# Reshaping a minibinder for a trigger factor domain, swap by swap

The target is a trigger factor C-terminal domain-containing protein from Candidatus Woykebacteria, and the sequence used here may be just one domain of it.

Target sequence: MVTGCETLPVSVEELQVELDKIEEEVEERVQIGELVSPSDIREALRKATLALVLRIRGATEDGVLPVEVAEAITTWRKQVDNELTEGASVVRPG

The site is mostly helical, with hydrophobic residues interspersed among charged ones. Facing it is an 86-residue minibinder with three helices.

Starting binder: SEEEEEEERELLSSLVLSVIKFYQELMEDEKPTLEKIISMLSPARDNLEEIKENAAKNKRVRKLVERLIKLIEVIMIALEKRIEEQ

Computed backbone of the complex, before any changes:
Amino acid sequence: MVTGCETLPVSVEELQVELDKIEEEVEERVQIGELVSPSDIREALRKATLALVLRIRGATEDGVLPVEVAEAITTWRKQVDNELTEGASVVRPG
Amino acid sequence: SEEEEEEERELLSSLVLSVIKFYQELMEDEKPTLEKIISMLSPARDNLEEIKENAAKNKRVRKLVERLIKLIEVIMIALEKRIEEQ
């Protein structure tokens, strides 16, 4: 069943549970003044994007994600990854 | 500074909670139309624009938000095109 890809095969219901968990963790951190990390943001964005893809596919007649949407998401992920990599390459590994 | 770190934390928290709120709205309708999805994306983009303005002095958060706004805009255009094709 698991394809090694945690993105598109994941059901909307599973994404809902995962995002509810992230919301709970973020709200708790905000209430106690702890730092919300870029990793928390990336994970929430990744899961929300997957949910959006699943809803779009369900809204099309053929269940196919428009290629322009797929390209936009791919481009966006590369841009975010590049920016985080640039930050990491500036910081010396200890 | 501690004030700058606190402001960044608040901006990042606002961003994450905004994303999650959009997701929750998206999930409430089990079978939205493409038009409905566009109508949910438009206010999400507007909320991100507000976060971007609040992040004027935080380049890191501003970049993240700008890229999200661009993604949303491209997706909205693509969905509008798909509606015209169907």
């Amino acid at each position: 069943m698991v394809t090694g890809c945690e993105t598109l095969p994941v059901s909307v219901e599973e994404l809902q549970v995962e995002l509810d968990k992230i919301e709970e963790e973020v709200e708790e951190r905000v209430q106690i003044g702890e730092l919300v990390s870029p990793s928390d943001i990336r994970e929430a964005l990744r899961k929300a994007t997957l949910a959006l893809v699943l809803r779009i596919r369900g809204a099309t007649e053929d269940g196919v994600l428009p290629v322009e949407v797929a390209e936009a998401i791919t481009t966006w992920r590369k841009q975010v990854d590049n920016e985080l990599t640039e930050g990491a390459s500036v910081v010396r590994p200890g | 500074s501690e004030e700058e770190e606190e402001e960044e934390r608040e901006l990042l928290s606002s961003l994450v909670l905004s994303v999650i709120k959009f997701y929750q709205e998206l999930m409430e309708d089990e079978k939205p139309t493409l038009e409905k999805i566009i109508s949910m994306l438009s206010p999400a983009r507007d909320n991100l624009e507000e976060i971007k303005e609040n992040a004027a002095k935080n380049k890191r958060v501003r970049k993240l938000v700008e890229r999200l706004i661009k993604l949303i805009e491209v997706i909205m255009i693509a969905l509008e095109k798909r509606i015209e094709e169907q």

Nothing here is measured in a lab: structures and outcomes alike are computed. Each candidate is built on the best design so far, the parent, and compared with it. Swapped residues always belong to the binder, and the residues they touch belong to the target.

## 1. Arg67→His

In the binder's third helix, Arg67 lies against the target's Gln79 and forms a salt bridge with Glu83. The His variant's predicted affinity rises above the parent's, making it the new parent.

His67 only grazes Trp76 and Gln79, and the salt bridge is gone. A compact ring may suit this spot better than a long, flexible chain, but the contacts alone don't explain the gain.

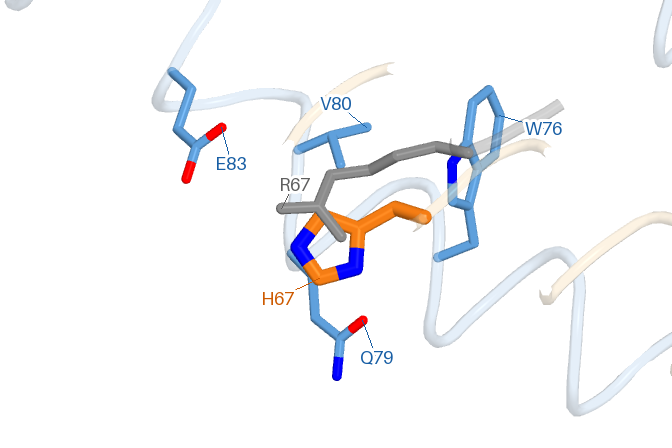
Arg67→His near target Trp76, Gln79 and Glu83, with the old side chain gray, the new one orange and target residues blue. Dashes in these pictures mark polar contacts in a single prediction; some don't hold up in repeat predictions, and the text doesn't count them.

## 2. Glu30→Met/Ile37→Leu/Ile75→Phe

Loop residue Glu30 brushes the target's Arg55, Ile37 in the second helix rests on Arg55 and Ile56, and Ile75 in the third meets Val69. These swaps are predicted to compromise affinity severely, and the parent stays.

No reliable binding arrangement emerges. Phenylalanine may be too bulky beside Val69, though any of the swaps could be responsible.

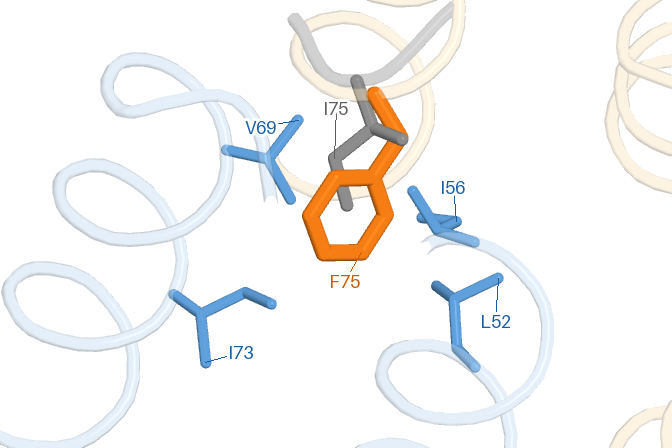
Ile75→Phe, laid onto the parent's pose, near target Leu52, Ile56, Val69 and Ile73.

## 3. Ala78→Gly

Ala78, in the third helix, lightly touches the target's Glu68 and Val69. With glycine, the binder is expected to lose affinity, so alanine stays.

Gly78 makes only faint contact with Pro66 and Val69. Glycine tends to destabilize helices, which may matter more than the missing methyl group's contacts.

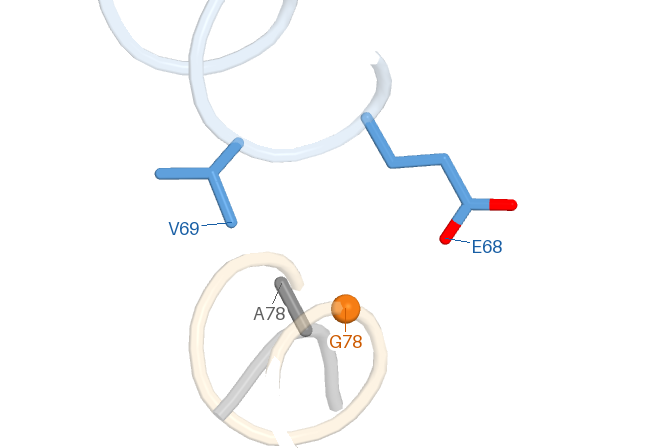
Ala78→Gly beside target Glu68 and Val69.

## 4. Leu34→Val/Arg60→Met/Leu79→Ile

Leu34 in the second helix covers the target's Ala59. In the third, Arg60 skims Glu83 and Leu84, while Leu79 leans on Ile56. The computed verdict is strongly detrimental, and the candidate is dropped.

The binder's placement becomes uncertain. Valine and isoleucine branch closer to the backbone than leucine and may fit these helices poorly, but the loss of arginine's charge could also contribute.

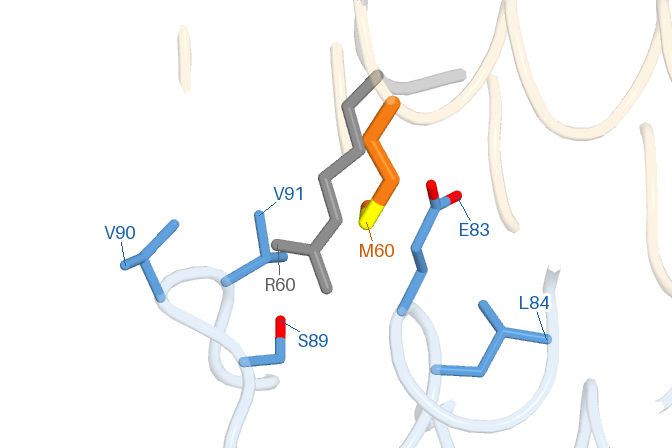
Arg60→Met, laid onto the parent's pose, near target Glu83 and Leu84.

## 5. Val19→Phe

Val19, in the first helix, sits against the target's Leu45. Modeling suggests that the binder loses affinity with phenylalanine, so the parent stands.

Phe19 still meets Leu45 and finds no new partner. The ring probably adds bulk where a small side chain is enough.

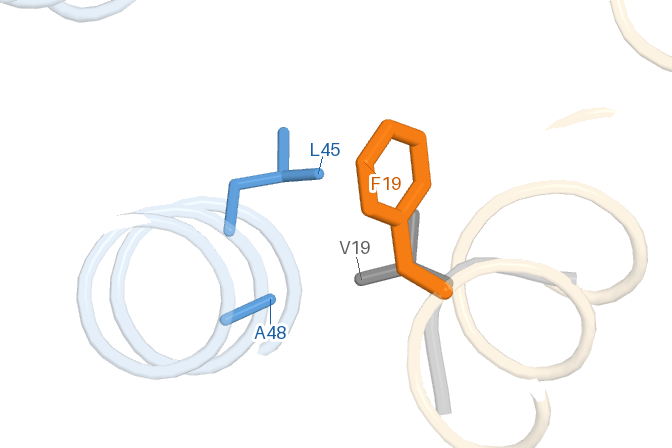
Val19→Phe near target Leu45 and Ala48, with the parent laid onto the new pose.

## 6. Arg9→Asn/Tyr23→Asn/Val74→Ala/Ile75→Val

In the parent's first helix, Arg9 has no consistent partner, and Tyr23 rests on the target's Leu19, Ala48 and Ala51. In the third, Val74 meets Ala72 and Ile75 meets Val69. This variant's predicted affinity climbs above the parent's, and all four swaps carry forward.

Asn9 nestles against Leu35 and Val36, hydrogen bonding to the Val36 backbone. Asn23 bonds to the backbone of Ala48 and Ala51. Ala74 only brushes Ala72, while Val75 keeps Val69.

Elsewhere, binder Leu15 and Val16 reach the target's Leu45 as Val19 leaves it, and binder Leu26 and Met27 stop packing against Arg55. Smaller side chains and backbone hydrogen bonds may seat the helices better, though no single swap can claim the credit.

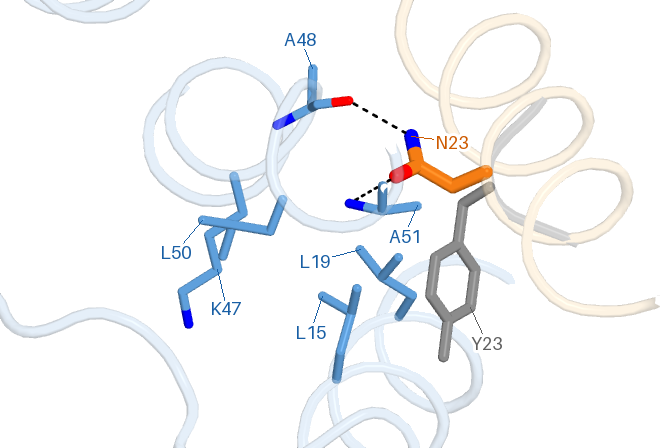
Tyr23→Asn near target Leu19, Ala48 and Ala51, with the parent laid onto the new pose.

## 7. Asn9→Arg/Asn23→His/Glu30→Pro/Leu68→Ala

Asn9 and Asn23 hold the target's backbone at Val36, Ala48 and Ala51. Glu30 grazes Arg55, and Leu68 in the third helix presses on Trp76. The swaps are predicted to weaken binding sharply, and none is kept.

Arg9 bonds to the Gly33 backbone instead, His23 retains only Leu19, and Pro30 still grazes Arg55. Ala68 hardly reaches Trp76. Losing the asparagines' bonds along with hydrophobic cover on the tryptophan plausibly explains the drop.

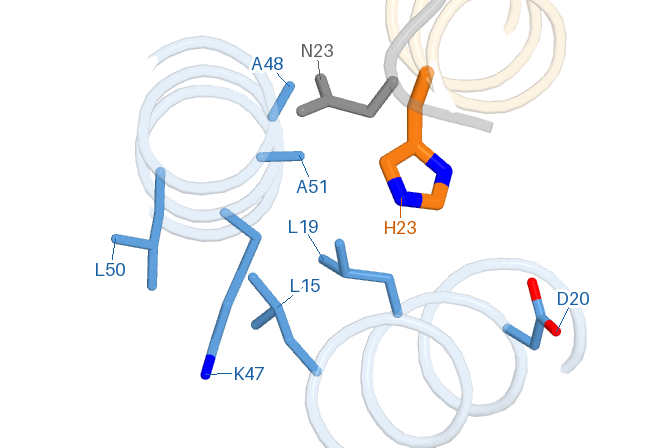
Asn23→His near target Leu19, Ala48 and Ala51.

## 8. Asn23→Phe/Leu26→Tyr/Arg60→Glu

Asn23 bonds to the target's backbone, nearby Leu26 lies on Ala51 and Leu52, and Arg60 bonds to the Glu83 backbone. After these swaps, the binder shows a large computed loss in affinity, so the parent remains.

Phe23 packs against Ala48, Ala51 and Leu52 but offers no side-chain hydrogen bond. Tyr26 shifts to Arg55, Glu60 leaves Glu83, and binder Leu15 and Val16 lose Leu45. The rings may displace the first helix, and Glu83 may repel the new glutamate.

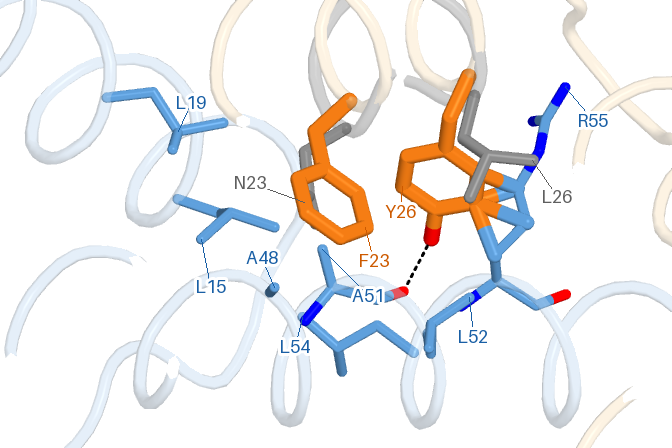
Asn23→Phe/Leu26→Tyr near target Ala48, Ala51, Leu52 and Arg55.

## 9. Val16→Gly/Asp29→Asn/Lys31→Arg/Arg82→Tyr

Val16, in the first helix, fits against the target's Ile41, Ala44 and Leu45. In the loop, Asp29 bonds through its backbone to Arg55, and Lys31 has no regular partner. Arg82, in the third helix, touches Thr60 and pairs with Asp62. The prediction is heavily unfavorable, and the candidate is discarded.

Gly16 keeps just a trace of contact with Ile41, and Tyr82 trades the salt bridge for packing on Pro66. The loop swaps leave their own contacts unchanged. Stripping valine from a hydrophobic patch is a likely culprit, though it isn't tested alone.

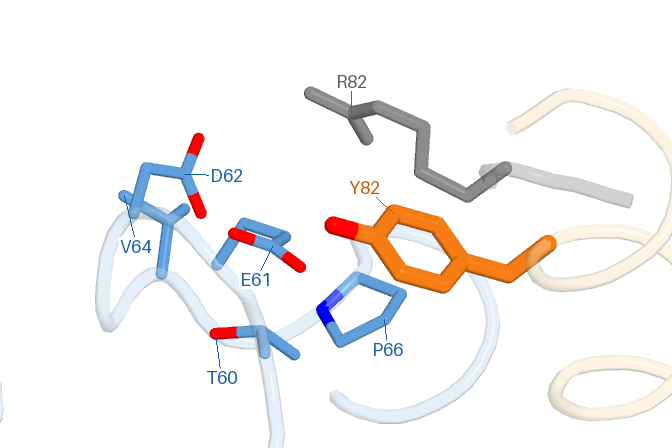
Arg82→Tyr near target Thr60, Asp62 and Pro66.

## 10. Leu17→Phe/Val19→Asn/Ala74→Val/Leu79→Asn

In the first helix, Leu17 lies along the target's Glu23, Val26 and Glu27, and Val19 meets Ala48. In the third, Ala74 brushes Ala72 and Leu79 rests on Ile56. Modeling suggests that the binder loses much of its affinity, and the parent is retained.

No dependable complex is predicted. The asparagines put polar groups against nonpolar partners, which may be costly, but the added bulk at 17 and 74 could matter too.

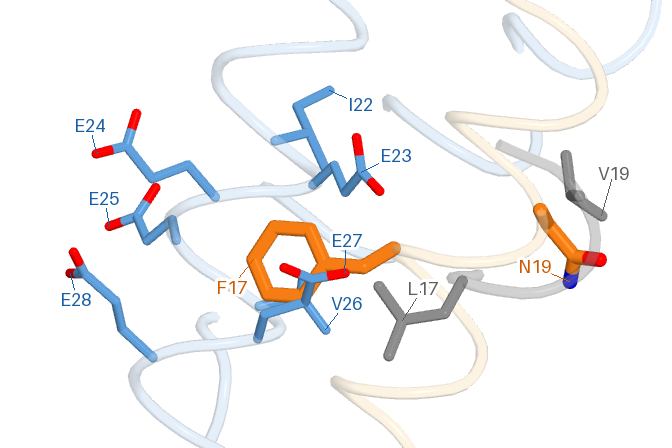
Leu17→Phe/Val19→Asn, laid onto the parent's pose, with target Glu23, Val26 and Glu27 among the residues drawn.

## 11. Leu11→Ile

Leu11, in the first helix, makes no lasting contact with the target. The Ile variant's predicted affinity sinks below the parent's, so leucine stays.

Ile11 has no partner either, yet binder Leu15 loses the target's Leu45, Val16 loses Ala44, and Val19 moves from Ala48 to Leu45. The effect looks indirect, perhaps a shift in how the helix sits.

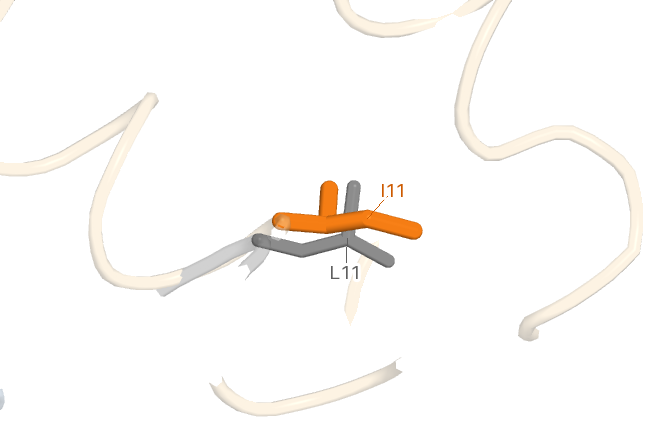
Leu11→Ile, with no target residue close enough to draw.

## 12. Gln24→Leu/Leu64→Asn/Leu79→Lys/Lys81→Ala

Gln24, in the first helix, hydrogen bonds to the target's Asp20 and Glu23. In the third, Leu64 nestles among Trp76, Val80, Glu83 and Leu84, Leu79 meets Ile56, and Lys81 pairs with Glu68. The swaps are expected to undermine affinity badly, and the parent stays.

The model finds no convincing pose. Each swap plausibly works against its surroundings, putting polar groups on hydrophobic patches or nonpolar ones beside acids.

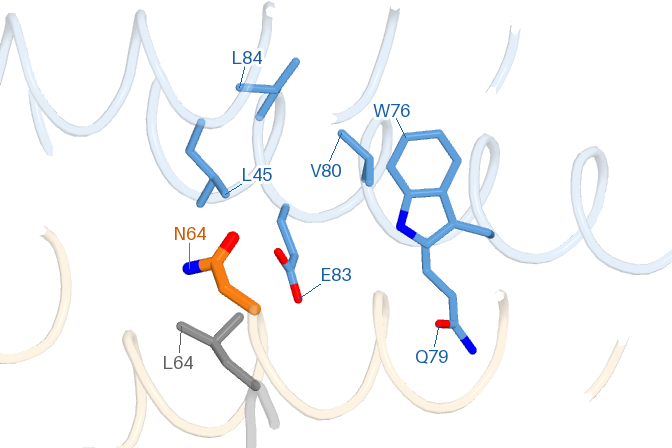
Leu64→Asn near target Trp76, Val80, Glu83 and Leu84.

## 13. Asp29→Ser

Loop residue Asp29 bonds to the target's Arg55 through its backbone. With serine, the binder shows a predicted loss in affinity, so aspartate remains.

Ser29 keeps that bond, but binder Leu15 and Val16 slip off the target's Leu45. Aspartate may help shape the loop or attract Arg55 from a distance; the local contacts don't settle it.

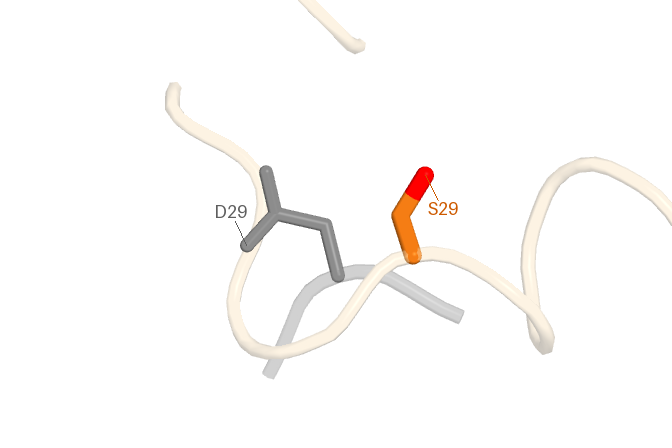
Asp29→Ser, with no target residue near enough to show.

## 14. Gln24→Lys

Gln24 hydrogen bonds to the target's acidic Asp20 and Glu23. The computed verdict on lysine is beneficial, and this candidate becomes the parent.

Lys24 packs against Asp20 and forms salt bridges with both acids. A positive charge plausibly suits this patch, though that need not be the only way to satisfy it.

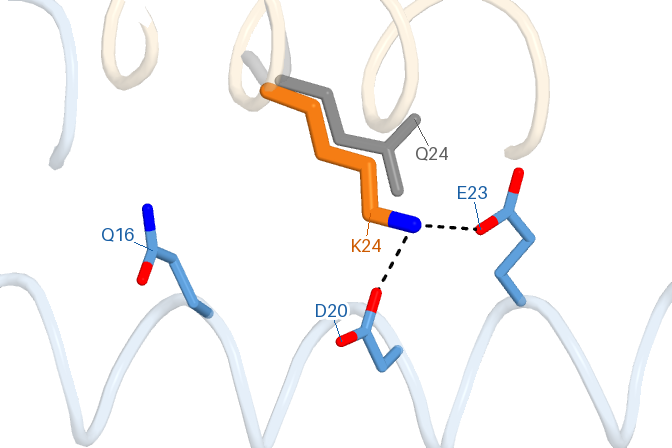
Gln24→Lys near target Gln16, Asp20 and Glu23.

## 15. Phe22→Leu/Met27→Ala/Leu71→Phe

In the first helix, Phe22 has no stable partner, while Met27 touches the target's Val12, Leu15, Gln16 and Ala51 and bonds through its backbone to Arg55. Leu71, in the third, sits among Thr49, Ala72, Ile73 and Trp76. Modeling suggests that the binder gains affinity, and all three swaps are kept.

Leu22 reaches Leu52, Ala27 keeps only Gln16, and Phe71 adds Val53 to the old partners. Binder Asn23 gives up Ala51 and bonds to Arg55 and the Leu52 backbone. Fuller hydrophobic packing may drive the gain, but the swaps' contributions can't be separated.

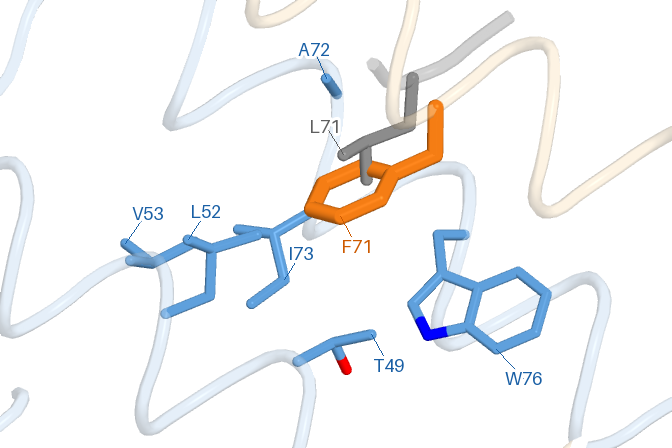
Leu71→Phe among target Thr49, Val53, Ala72, Ile73 and Trp76.

## 16. Lys63→Arg

Lys63, in the third helix, rests against the target's Glu83. The Arg variant's predicted affinity stays about level with the parent's, and lysine is retained.

Arg63 adds a salt bridge to Glu83. If the pair is exposed, competition from water could explain why it brings no clear benefit.

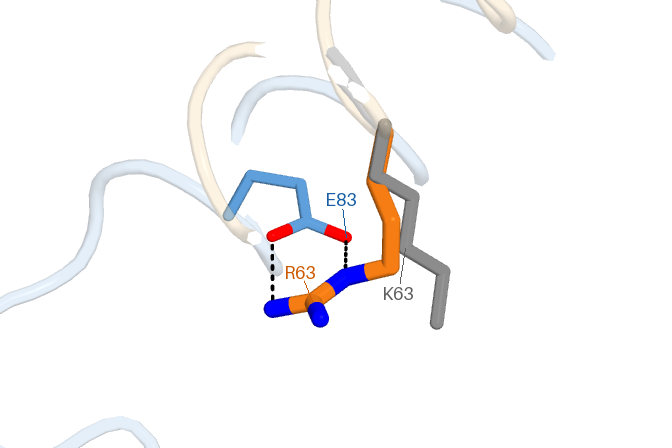
Lys63→Arg beside target Glu83.

## 17. Lys24→Thr

In the current parent, Lys24 packs against the target's Glu23 and forms a salt bridge with it. Threonine is predicted to leave affinity roughly intact, so the parent doesn't change.

Thr24 hydrogen bonds to Gln16 instead. That bond may offset the lost salt bridge, suggesting that positive charge is not essential here.

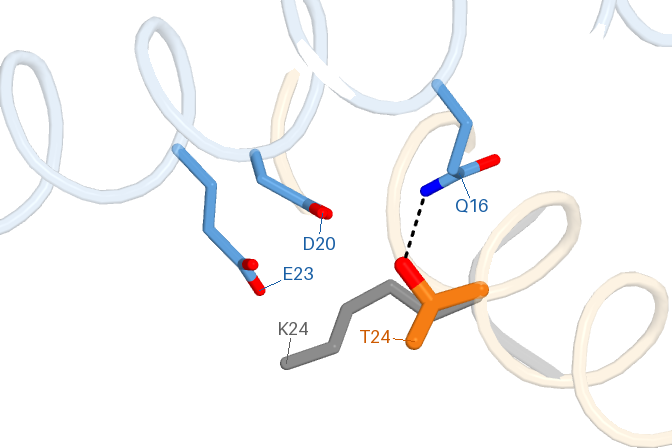
Lys24→Thr near target Gln16, Asp20 and Glu23.

## 18. Glu6→Asp

Glu6, early in the first helix, just brushes the target's Leu35. With aspartate, the binder shows about the same computed affinity, and the parent stands.

Asp6 touches Leu35 just as lightly. Shortening so peripheral a side chain probably changes little.

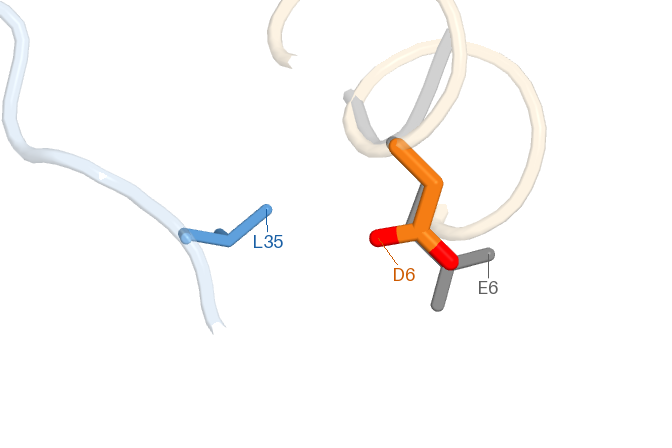
Glu6→Asp beside target Leu35.

## What this target wants

The best design is candidate 15, which also inherits the swaps of candidates 1, 6 and 14. Its interface is modeled with confidence, and its predicted binding is far better than the starting design's.

Final binder: SEEEEEEENELLSSLVLSVIKLNKELAEDEKPTLEKIISMLSPARDNLEEIKENAAKNKRVRKLVEHLIKFIEAVMIALEKRIEEQ

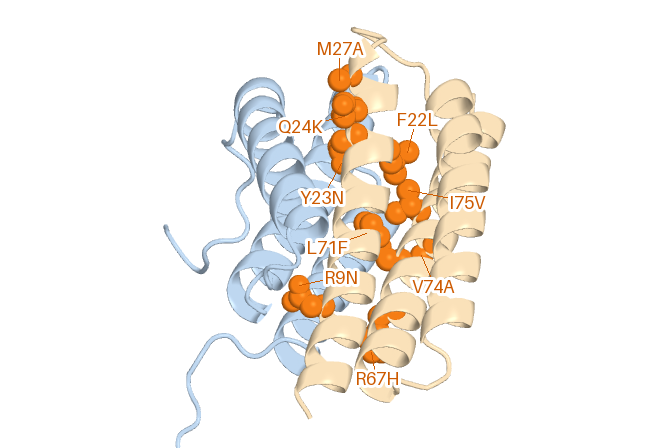
The final complex, with the target pale blue, the binder pale orange and side chains that differ from the start as orange spheres.

The predictions favor hydrophobic packing from the first and third helices. In the first, binder Leu12, Leu15, Val16 and Val19 cover the target's Ile41, Ala44, Leu45 and Ala48, with Leu22 on Leu52. In the third, Leu64, His67, Leu68 and Phe71 gather around the target's Trp76. Binder Leu79, together with Ile37 from the second helix, covers Ile56.

Compact polar side chains appear to suit binder positions 9 and 23, where asparagines bond to the target's backbone, though that evidence comes from combined swaps. Position 24 does well with lysine or threonine. Salt bridges are no guarantee: adding one to the target's Glu83 makes little predicted difference, and the favored His67 gives one up.

Single swaps argue against phenylalanine at binder position 19, glycine at 78, isoleucine at 11 and serine at 29. Less directly, combined swaps warn against rings at 23, replacing Leu79, and shrinking the hydrophobic side chains at 16, 64 and 68 or making them polar.